Interviewer: A glutamate on one of the target's helices sits amid the starting contacts, with an arginine one turn away and a methionine nearby. The target is a bacterial DUF134 domain-containing protein, and the binder is a nanobody.

Target: MTKLQQIPLFQDELEAMRLCDGEELTQDDAGKNMGVSRGTVQRLLAVGRKKMVRALTEGKALIIKNEQ

Starting nanobody: QVQLVESGGGSVQAGGSLRLSCAASGNTSSIDLMGWFRQAPGKEREGVAALRKLTGYRYYADSVKGRFTVSLDNAKNTVYLQMNSLKPEDTALYYCAAVLYRPGVFWNRPSDYDYWGQGTQVTVSA

The predicted pose of the binder on its target:
């Protein structure tokens, strides 16, 4: 039985995307909400968005994992 | 309709630990954010920690980061607050709260939460 290959999506990456892409918050406001810097939000968004595209285009499963 | 029942409060010396529990019952499938607030006498209710069920992300007040951990047991519909390295200033009535999914919710804003427990007392002696 063949299983899909997996891409780990961390909870902070997903939450950043939910706040910025889902709720349309600025990176500043998302950072205040999450207790992290705007720069950290920018990194989380870049990484999370790339993982989403990889999962869709490569037919891989996204597996939500705790941070780090 | 959601009911929240807290337990696990009590008295402990500074440096000690307690674990609070909040069991949710009723129509719980739409709950997205579950959290803990506290209120000391003469102070406003403040956010302590919360867990976003959709993403699993855990929110913390700066004053408790590194000492408190929020977690969820989905099978039991129960959120926990593990409190370590307790200080006298952590003394308060601790409330569990929950909100159904909607945009615009701030994890630490009491007015955004739809359901509240009756509270459990935590007392930390010097």
């Amino acid at each position: 039985m063949t299983k899909l290959q997996q891409i780990p999506l961390f909870q902070d990456e997903l939450e950043a995307m939910r706040l910025c892409d889902g709720e349309e918050l600025t990176q500043d406001d998302a950072g205040k909400n999450m207790g992290v810097s705007r720069g950290t939000v920018q990194r989380l968004l870049a990484v999370g968005r790339k993982k989403m595209v990889r999962a869709l285009t490569e037919g891989k499963a996204l597996i939500i994992k705790n941070e780090q | 309709q959601v009911q929240l029942v807290e337990s696990g409060g009590g008295s402990v010396q500074a440096g000690g630990s307690l674990r609070l529990s909040c069991a949710a019952s009723g129509n719980t499938s739409s709950i997205d954010l579950m959290g803990w607030f506290r209120q000391a006498p003469g102070k406003e209710r403040e956010g302590v920690a919360a867990l976003r069920k959709l993403t699993g992300y855990r929110y913390y007040a700066d004053s408790v980061k590194g000492r408190f951990t929020v977690s969820l047991d989905n099978a039991k519909n129960t959120v926990y607050l593990q409190m370590n390295s307790l200080k006298p200033e952590d003394t308060a009535l601790y409330y569990c709260a929950a909100v159904l999914y909607r945009p615009g919710v701030f994890w630490n804003r009491p007015s955004d939460y739809d359901y509240w427990g009756q509270g459990t007392q935590v007392t930390v002696s010097a």

How do they meet?

Designer: Every structure and outcome here is a model's prediction, with no binding measurements behind it. Numbering is sequential along each chain, not by antibody convention. The nanobody's CDR2 covers that glutamate, E15, along with the target's R18 and M34, while CDR3 reaches E23 and N33. Mutations are always in the nanobody, and the residues they contact are the target's.

Interviewer: Take L54→N + Y57→F + Y101→W. In CDR2, L54 grazes L14 and R18, and Y57 lies against D12, E15 and M34, hydrogen-bonding to the M34 backbone. Y101 in CDR3 brushes R18. Is this expected to enhance or reduce affinity?

Designer: Expected to reduce it sharply, with no reliable docking. Phenylalanine lacks tyrosine's hydroxyl, so losing the bond to M34 is one possible cause.

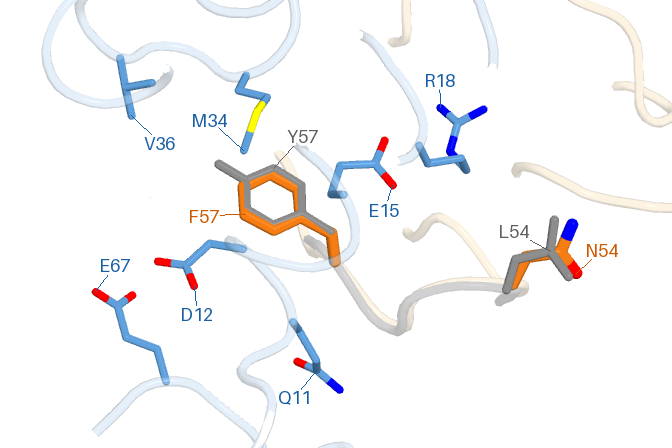
Y57→F and L54→N near target E15, R18 and M34, with old side chains gray, new ones orange and target residues blue. Dashes in these pictures mark polar contacts in a single prediction; a bond that most other predictions lack is treated as absent in the text.

Interviewer: T55 in CDR2 rests on L14, E15 and R18 and hydrogen-bonds to E15. Tell me what T55→R + Y57→S does to predicted affinity.

Designer: Lowers it greatly, leaving no trustworthy pose. Arginine may crowd threonine's niche and repel R18, while serine gives up the ring's packing.

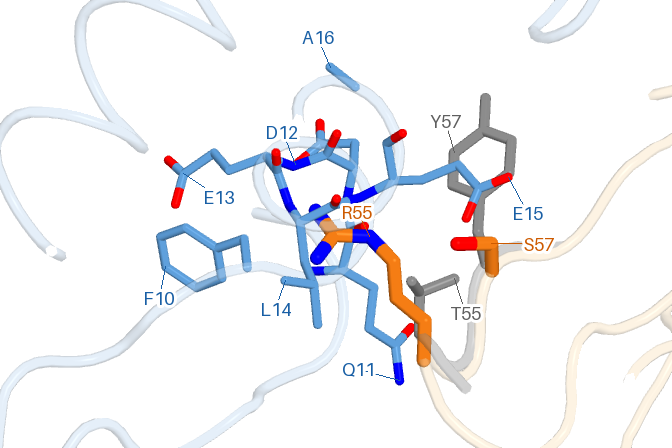
T55→R and Y57→S, overlaid on the earlier pose, near target D12, L14 and E15.

Interviewer: Also in CDR2, R52 forms a salt bridge with E15 but lies against the like-charged R18. Y59 hydrogen-bonds to E15 and contacts N33 and M34. True or false: with R52→Y + Y59→F, predicted binding falls below the current lead's.

Designer: True, far below, and the placement is uncertain. Both polar links to E15 are altered, probably without adequate compensation.

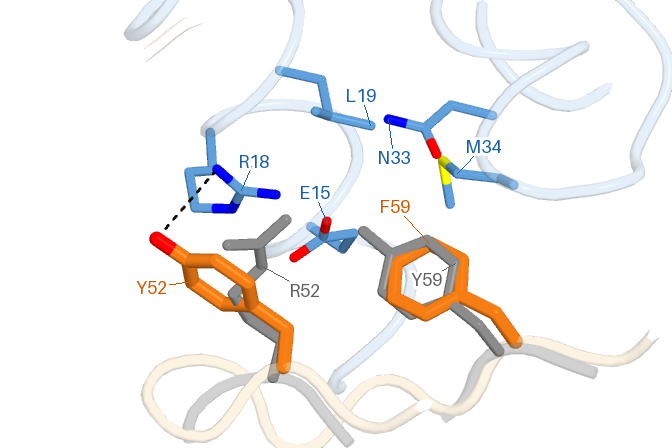
R52→Y and Y59→F near target E15, R18 and M34.

Interviewer: R58 in CDR2 just reaches N66, and G104 in CDR3 bonds to E23 through its backbone. Should R58→K + G104→L enhance or reduce modelled affinity?

Designer: Reduce it. L104 keeps the backbone bond, and K58 has no lasting contact. So small a change in contacts doesn't explain the drop.

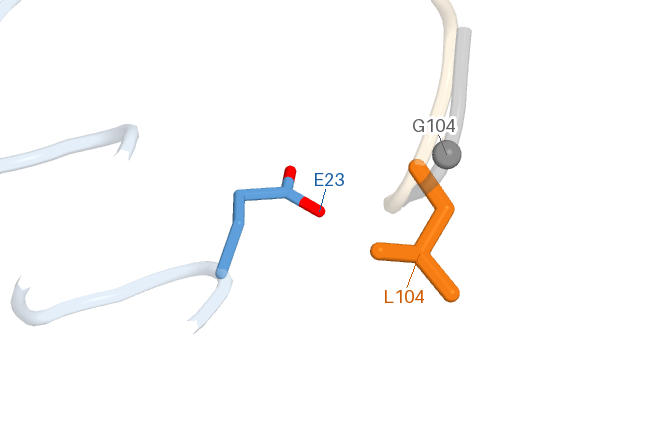
G104→L beside target E23.

Interviewer: What does R52→Y + Y59→A, again at those E15 partners, do to predicted affinity?

Designer: Lowers it steeply, with no dependable complex. The salt bridge is removed, and alanine probably cannot cover N33 and M34 as the ring does.

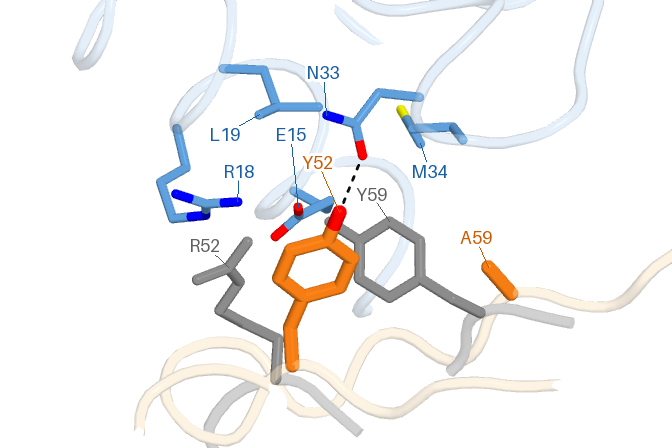
R52→Y and Y59→A near target E15, N33 and M34.

Interviewer: G56 in CDR2 skims Q11, as R58 does N66. True or false: G56→P + R58→M is predicted to bind less well than the current lead.

Designer: True. P56 still skims Q11 and M58 makes no steady contact. Y57 gains packing on Q11 but loses its bond to M34, and T55 lets go of E15. Proline may distort the loop and displace its neighbors.

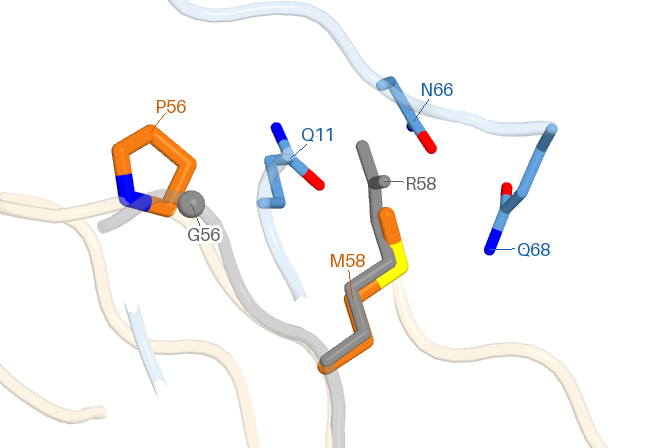
G56→P and R58→M near target Q11 and N66.

Interviewer: G56→R + R58→T + G104→A changes the residues by Q11, N66 and E23. Enhancing or reducing, in the prediction?

Designer: Strongly reducing, and no pose is convincing. Glycine allows backbone shapes that other residues resist, so replacing it could strain either loop.

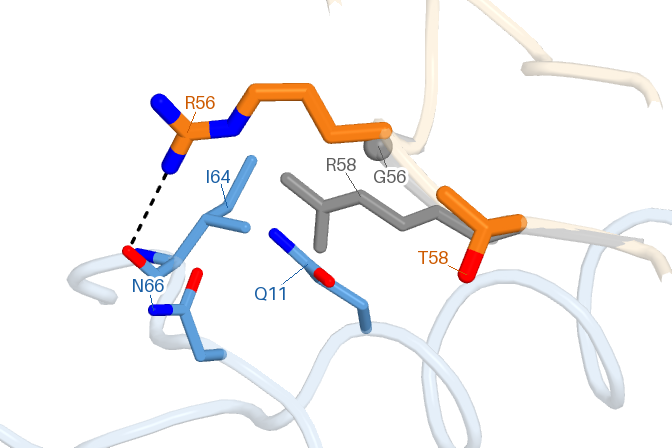
G56→R and R58→T near target Q11, I64 and N66.

Interviewer: Y57→S + F106→W changes the tyrosine over M34 and a CDR3 residue grazing N33. What happens to computed affinity?

Designer: It plunges, and the docking is unreliable. Serine is probably too short to span D12, E15 and M34, though the bulkier tryptophan may contribute.

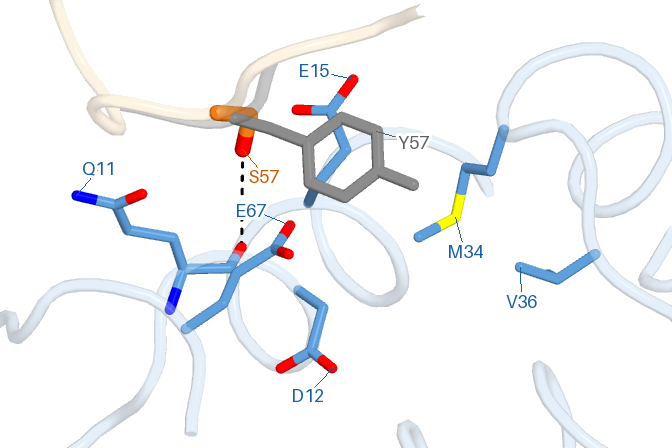
Y57→S near target D12, E15 and M34.

Interviewer: True or false: G56→T + G104→R, at the glycines by Q11 and E23, weakens predicted binding.

Designer: True, severely. Arginine might seem suited to E23, but no credible pose emerges to show a pairing. Branched threonine may also fit the CDR2 turn poorly.

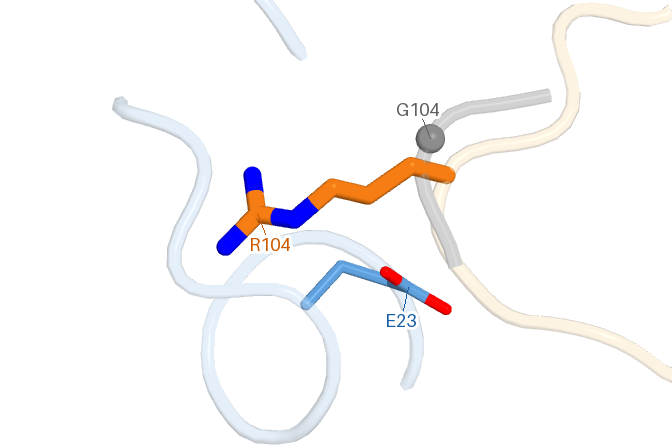
G104→R beside target E23.

Interviewer: Is G56→D + Y59→F, beside Q11 and E15, expected to enhance or reduce affinity?

Designer: To reduce it heavily, with no settled pose. Position 59 loses its hydroxyl for E15, and aspartate brings negative charge toward an already acidic helix. Either could matter.

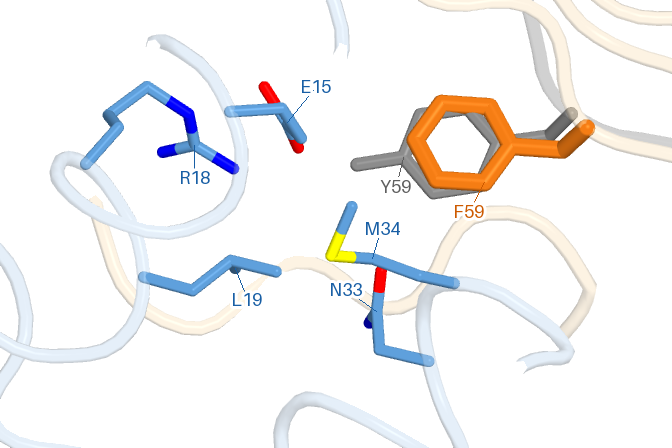
Y59→F near target E15, N33 and M34.

Interviewer: Tell me the predicted effect of R52→L + Y57→H + Y101→V, at residues contacting E15, M34 and R18.

Designer: Much lower affinity and no secure placement. Leucine cannot pair with E15, and histidine may fall short of the M34 backbone.

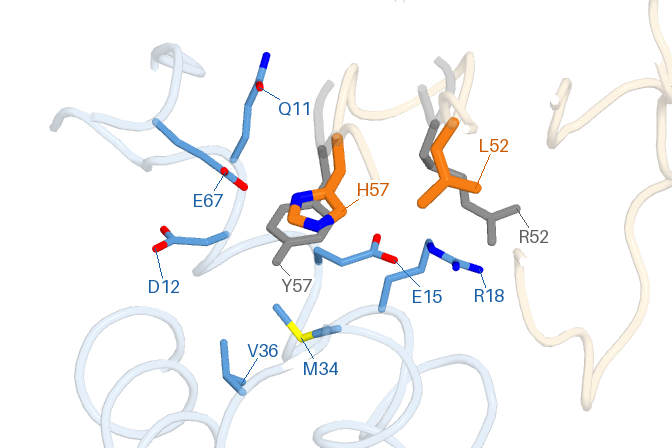
R52→L and Y57→H near target E15, R18 and M34.

Interviewer: R52→W + Y59→K + G104→N replaces the residues bonded to E15 from positions 52 and 59, and the glycine bonded to E23. True or false: predicted binding drops.

Designer: False; it is predicted to bind better, and becomes the current lead. W52 lies across E15, N33 and M34 and hydrogen-bonds to N33. K59 rests on G35 and bonds to its backbone, while N104 leaves E23 and brushes L25 and D29. Elsewhere, the nanobody's D32 gains a salt bridge to R18, Y57 reaches Q11, and P103 bonds to N33 through its backbone. The nanobody's K65 and W107 lose their bonds to G35 and N33.

Tryptophan seems to take over the surface Y59 covered, while removing a positive charge beside R18. No mutation can be credited alone.

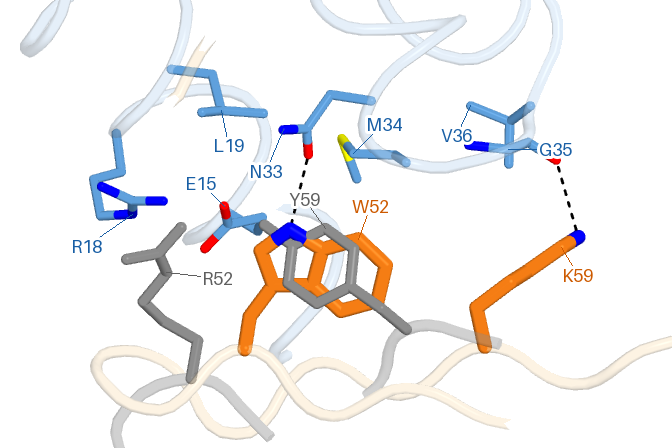
R52→W and Y59→K near target E15, N33, M34 and G35.

Interviewer: In this lead, neither K53 in CDR2 nor Y101 contacts the target consistently. Is K53→R + Y101→R expected to enhance or reduce affinity?

Designer: Expected to enhance it, so both carry forward. Neither arginine makes a steady contact, and the salt bridge from the nanobody's D32 to R18 disappears. The contacts leave this gain unexplained.

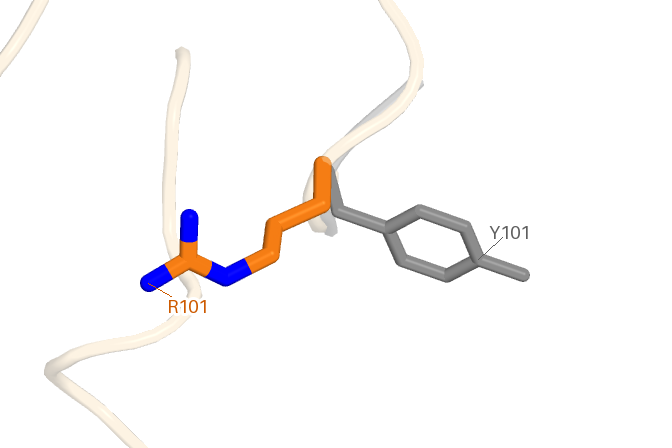
Y101→R, with no target residue near enough to draw.

Interviewer: Y57 now lies against Q11, D12, E15, M34 and E67, still bonded to the M34 backbone, and F106 rests on K32. What does Y57→V + F106→Y do to predicted affinity?

Designer: Lowers it drastically, with no reliable pose. Valine offers neither the ring nor the hydroxyl, making it the likelier cause.

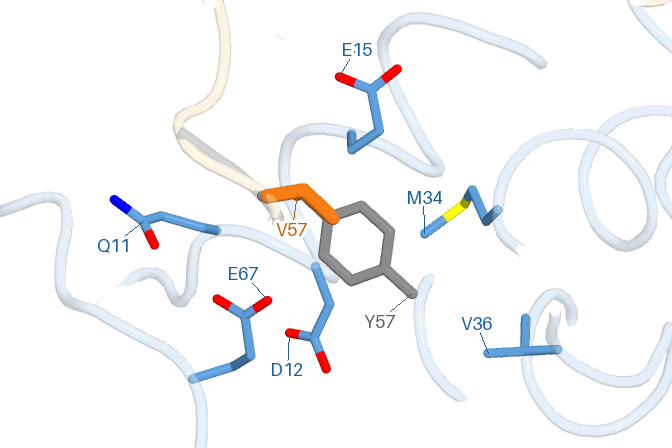
Y57→V, overlaid on the earlier pose, near target D12, E15 and M34.

Interviewer: True or false: G56→A + Y57→A, at the glycine skimming Q11 and that same tyrosine, weakens predicted binding.

Designer: True, by a wide margin, and the docking is doubtful. Alanine would leave most of the tyrosine's footprint bare, and may also strain the turn at 56.

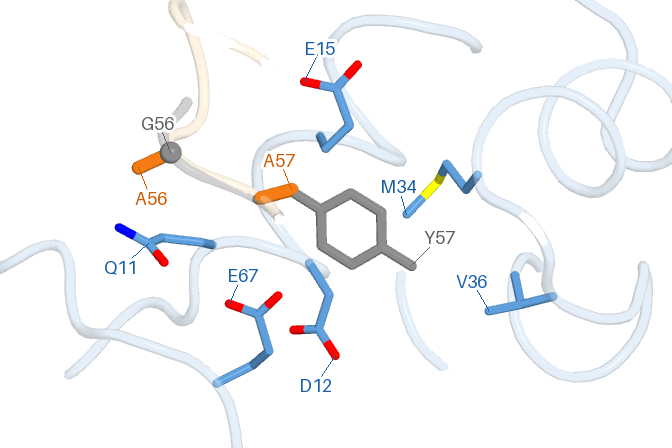
G56→A and Y57→A, overlaid on the earlier pose, near target Q11, E15 and M34.

Interviewer: G56 is by Q11, K59 holds the G35 backbone, and N104 grazes L25 and D29. Should G56→R + K59→N + N104→S enhance or reduce modelled affinity?

Designer: Reduce it greatly, leaving no clear pose. Asparagine may be too short to reach G35, though losing the glycine could be enough.

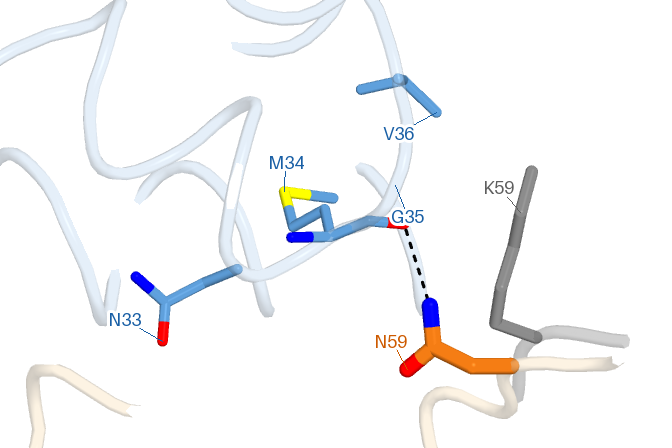
K59→N near target M34, G35 and V36.

Interviewer: R58 lightly touches N66 and E67, and F106 rests on K32. Tell me what R58→H + F106→T does to predicted affinity.

Designer: Raises it, giving a new current lead. H58 just reaches Q11, T106 brushes K32 and N33, and N104 now packs against L25. A smaller residue at 106 may let CDR3 settle closer, but the two effects can't be separated.

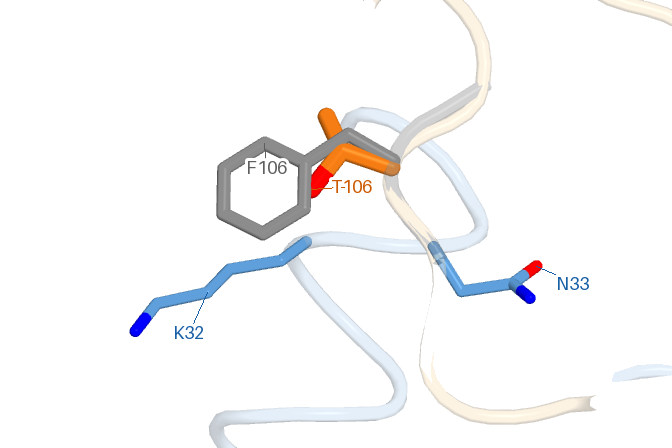
F106→T beside target K32 and N33.

Interviewer: W52 covers E15, N33 and M34, and L54 now leans on R18. True or false: W52→T + L54→D lowers predicted affinity.

Designer: True, dramatically, and no dependable complex forms. Aspartate could in principle pair with R18, but threonine probably leaves much of tryptophan's space empty.

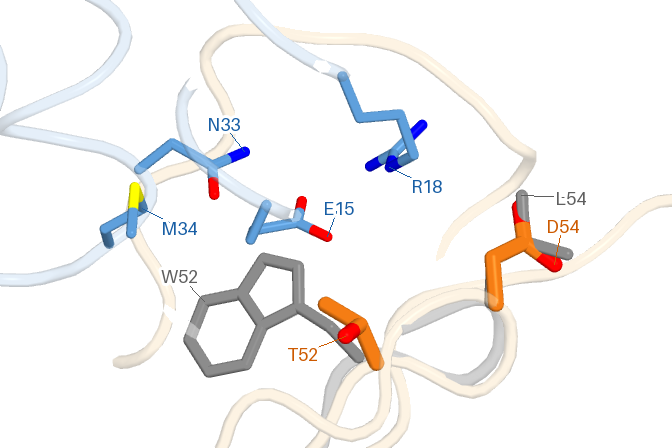
W52→T and L54→D, overlaid on the earlier pose, near target E15, R18 and M34.

Interviewer: W52→R + N104→G restores starting residues where the current lead contacts E15, N33, M34 and L25. Is that expected to enhance or reduce affinity?

Designer: To reduce it sharply, with no trustworthy pose. Arginine at 52 originally had Y59 beside it. With lysine there, neither position offers a ring to N33 and M34, which suggests that the two positions depend on each other.

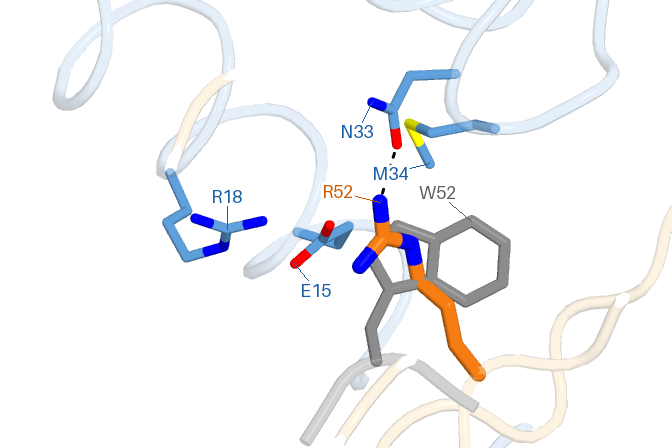
W52→R near target E15, R18, N33 and M34.

Interviewer: Which design comes out best overall?

Designer: The one carrying R52→W + K53→R + R58→H + Y59→K + Y101→R + G104→N + F106→T. It is predicted to bind far better than the start, with a confidently modelled interface.

Final nanobody: QVQLVESGGGSVQAGGSLRLSCAASGNTSSIDLMGWFRQAPGKEREGVAALWRLTGYHKYADSVKGRFTVSLDNAKNTVYLQMNSLKPEDTALYYCAAVLRRPNVTWNRPSDYDYWGQGTQVTVSA

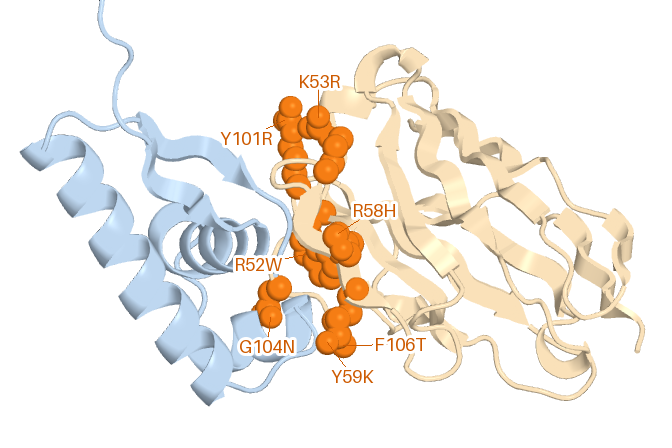
The final complex, with the target pale blue, the nanobody pale orange and side chains that differ from the start as orange spheres.

Interviewer: What does this target want from a binder?

Designer: The predictions favor aromatic cover over the target's E15 and M34, secured by hydrogen bonds. In the nanobody's CDR2, that means tryptophan at 52 bonding to N33, tyrosine at 57 bonding to the M34 backbone, and a long donor, lysine, at 59 reaching the G35 backbone. A small hydroxyl-bearing threonine at 55 serves E15, and leucine at 54 rests on R18. In CDR3, P103 and N104 pack against L25, while the backbones of P103 and W107 bond to N33.

They disfavor replacing Y57 or G56, since every variant doing so fares worse, and removing the aromatic ring from both 52 and 59. Because mutations always come in groups, these preferences are inferences about positions working together.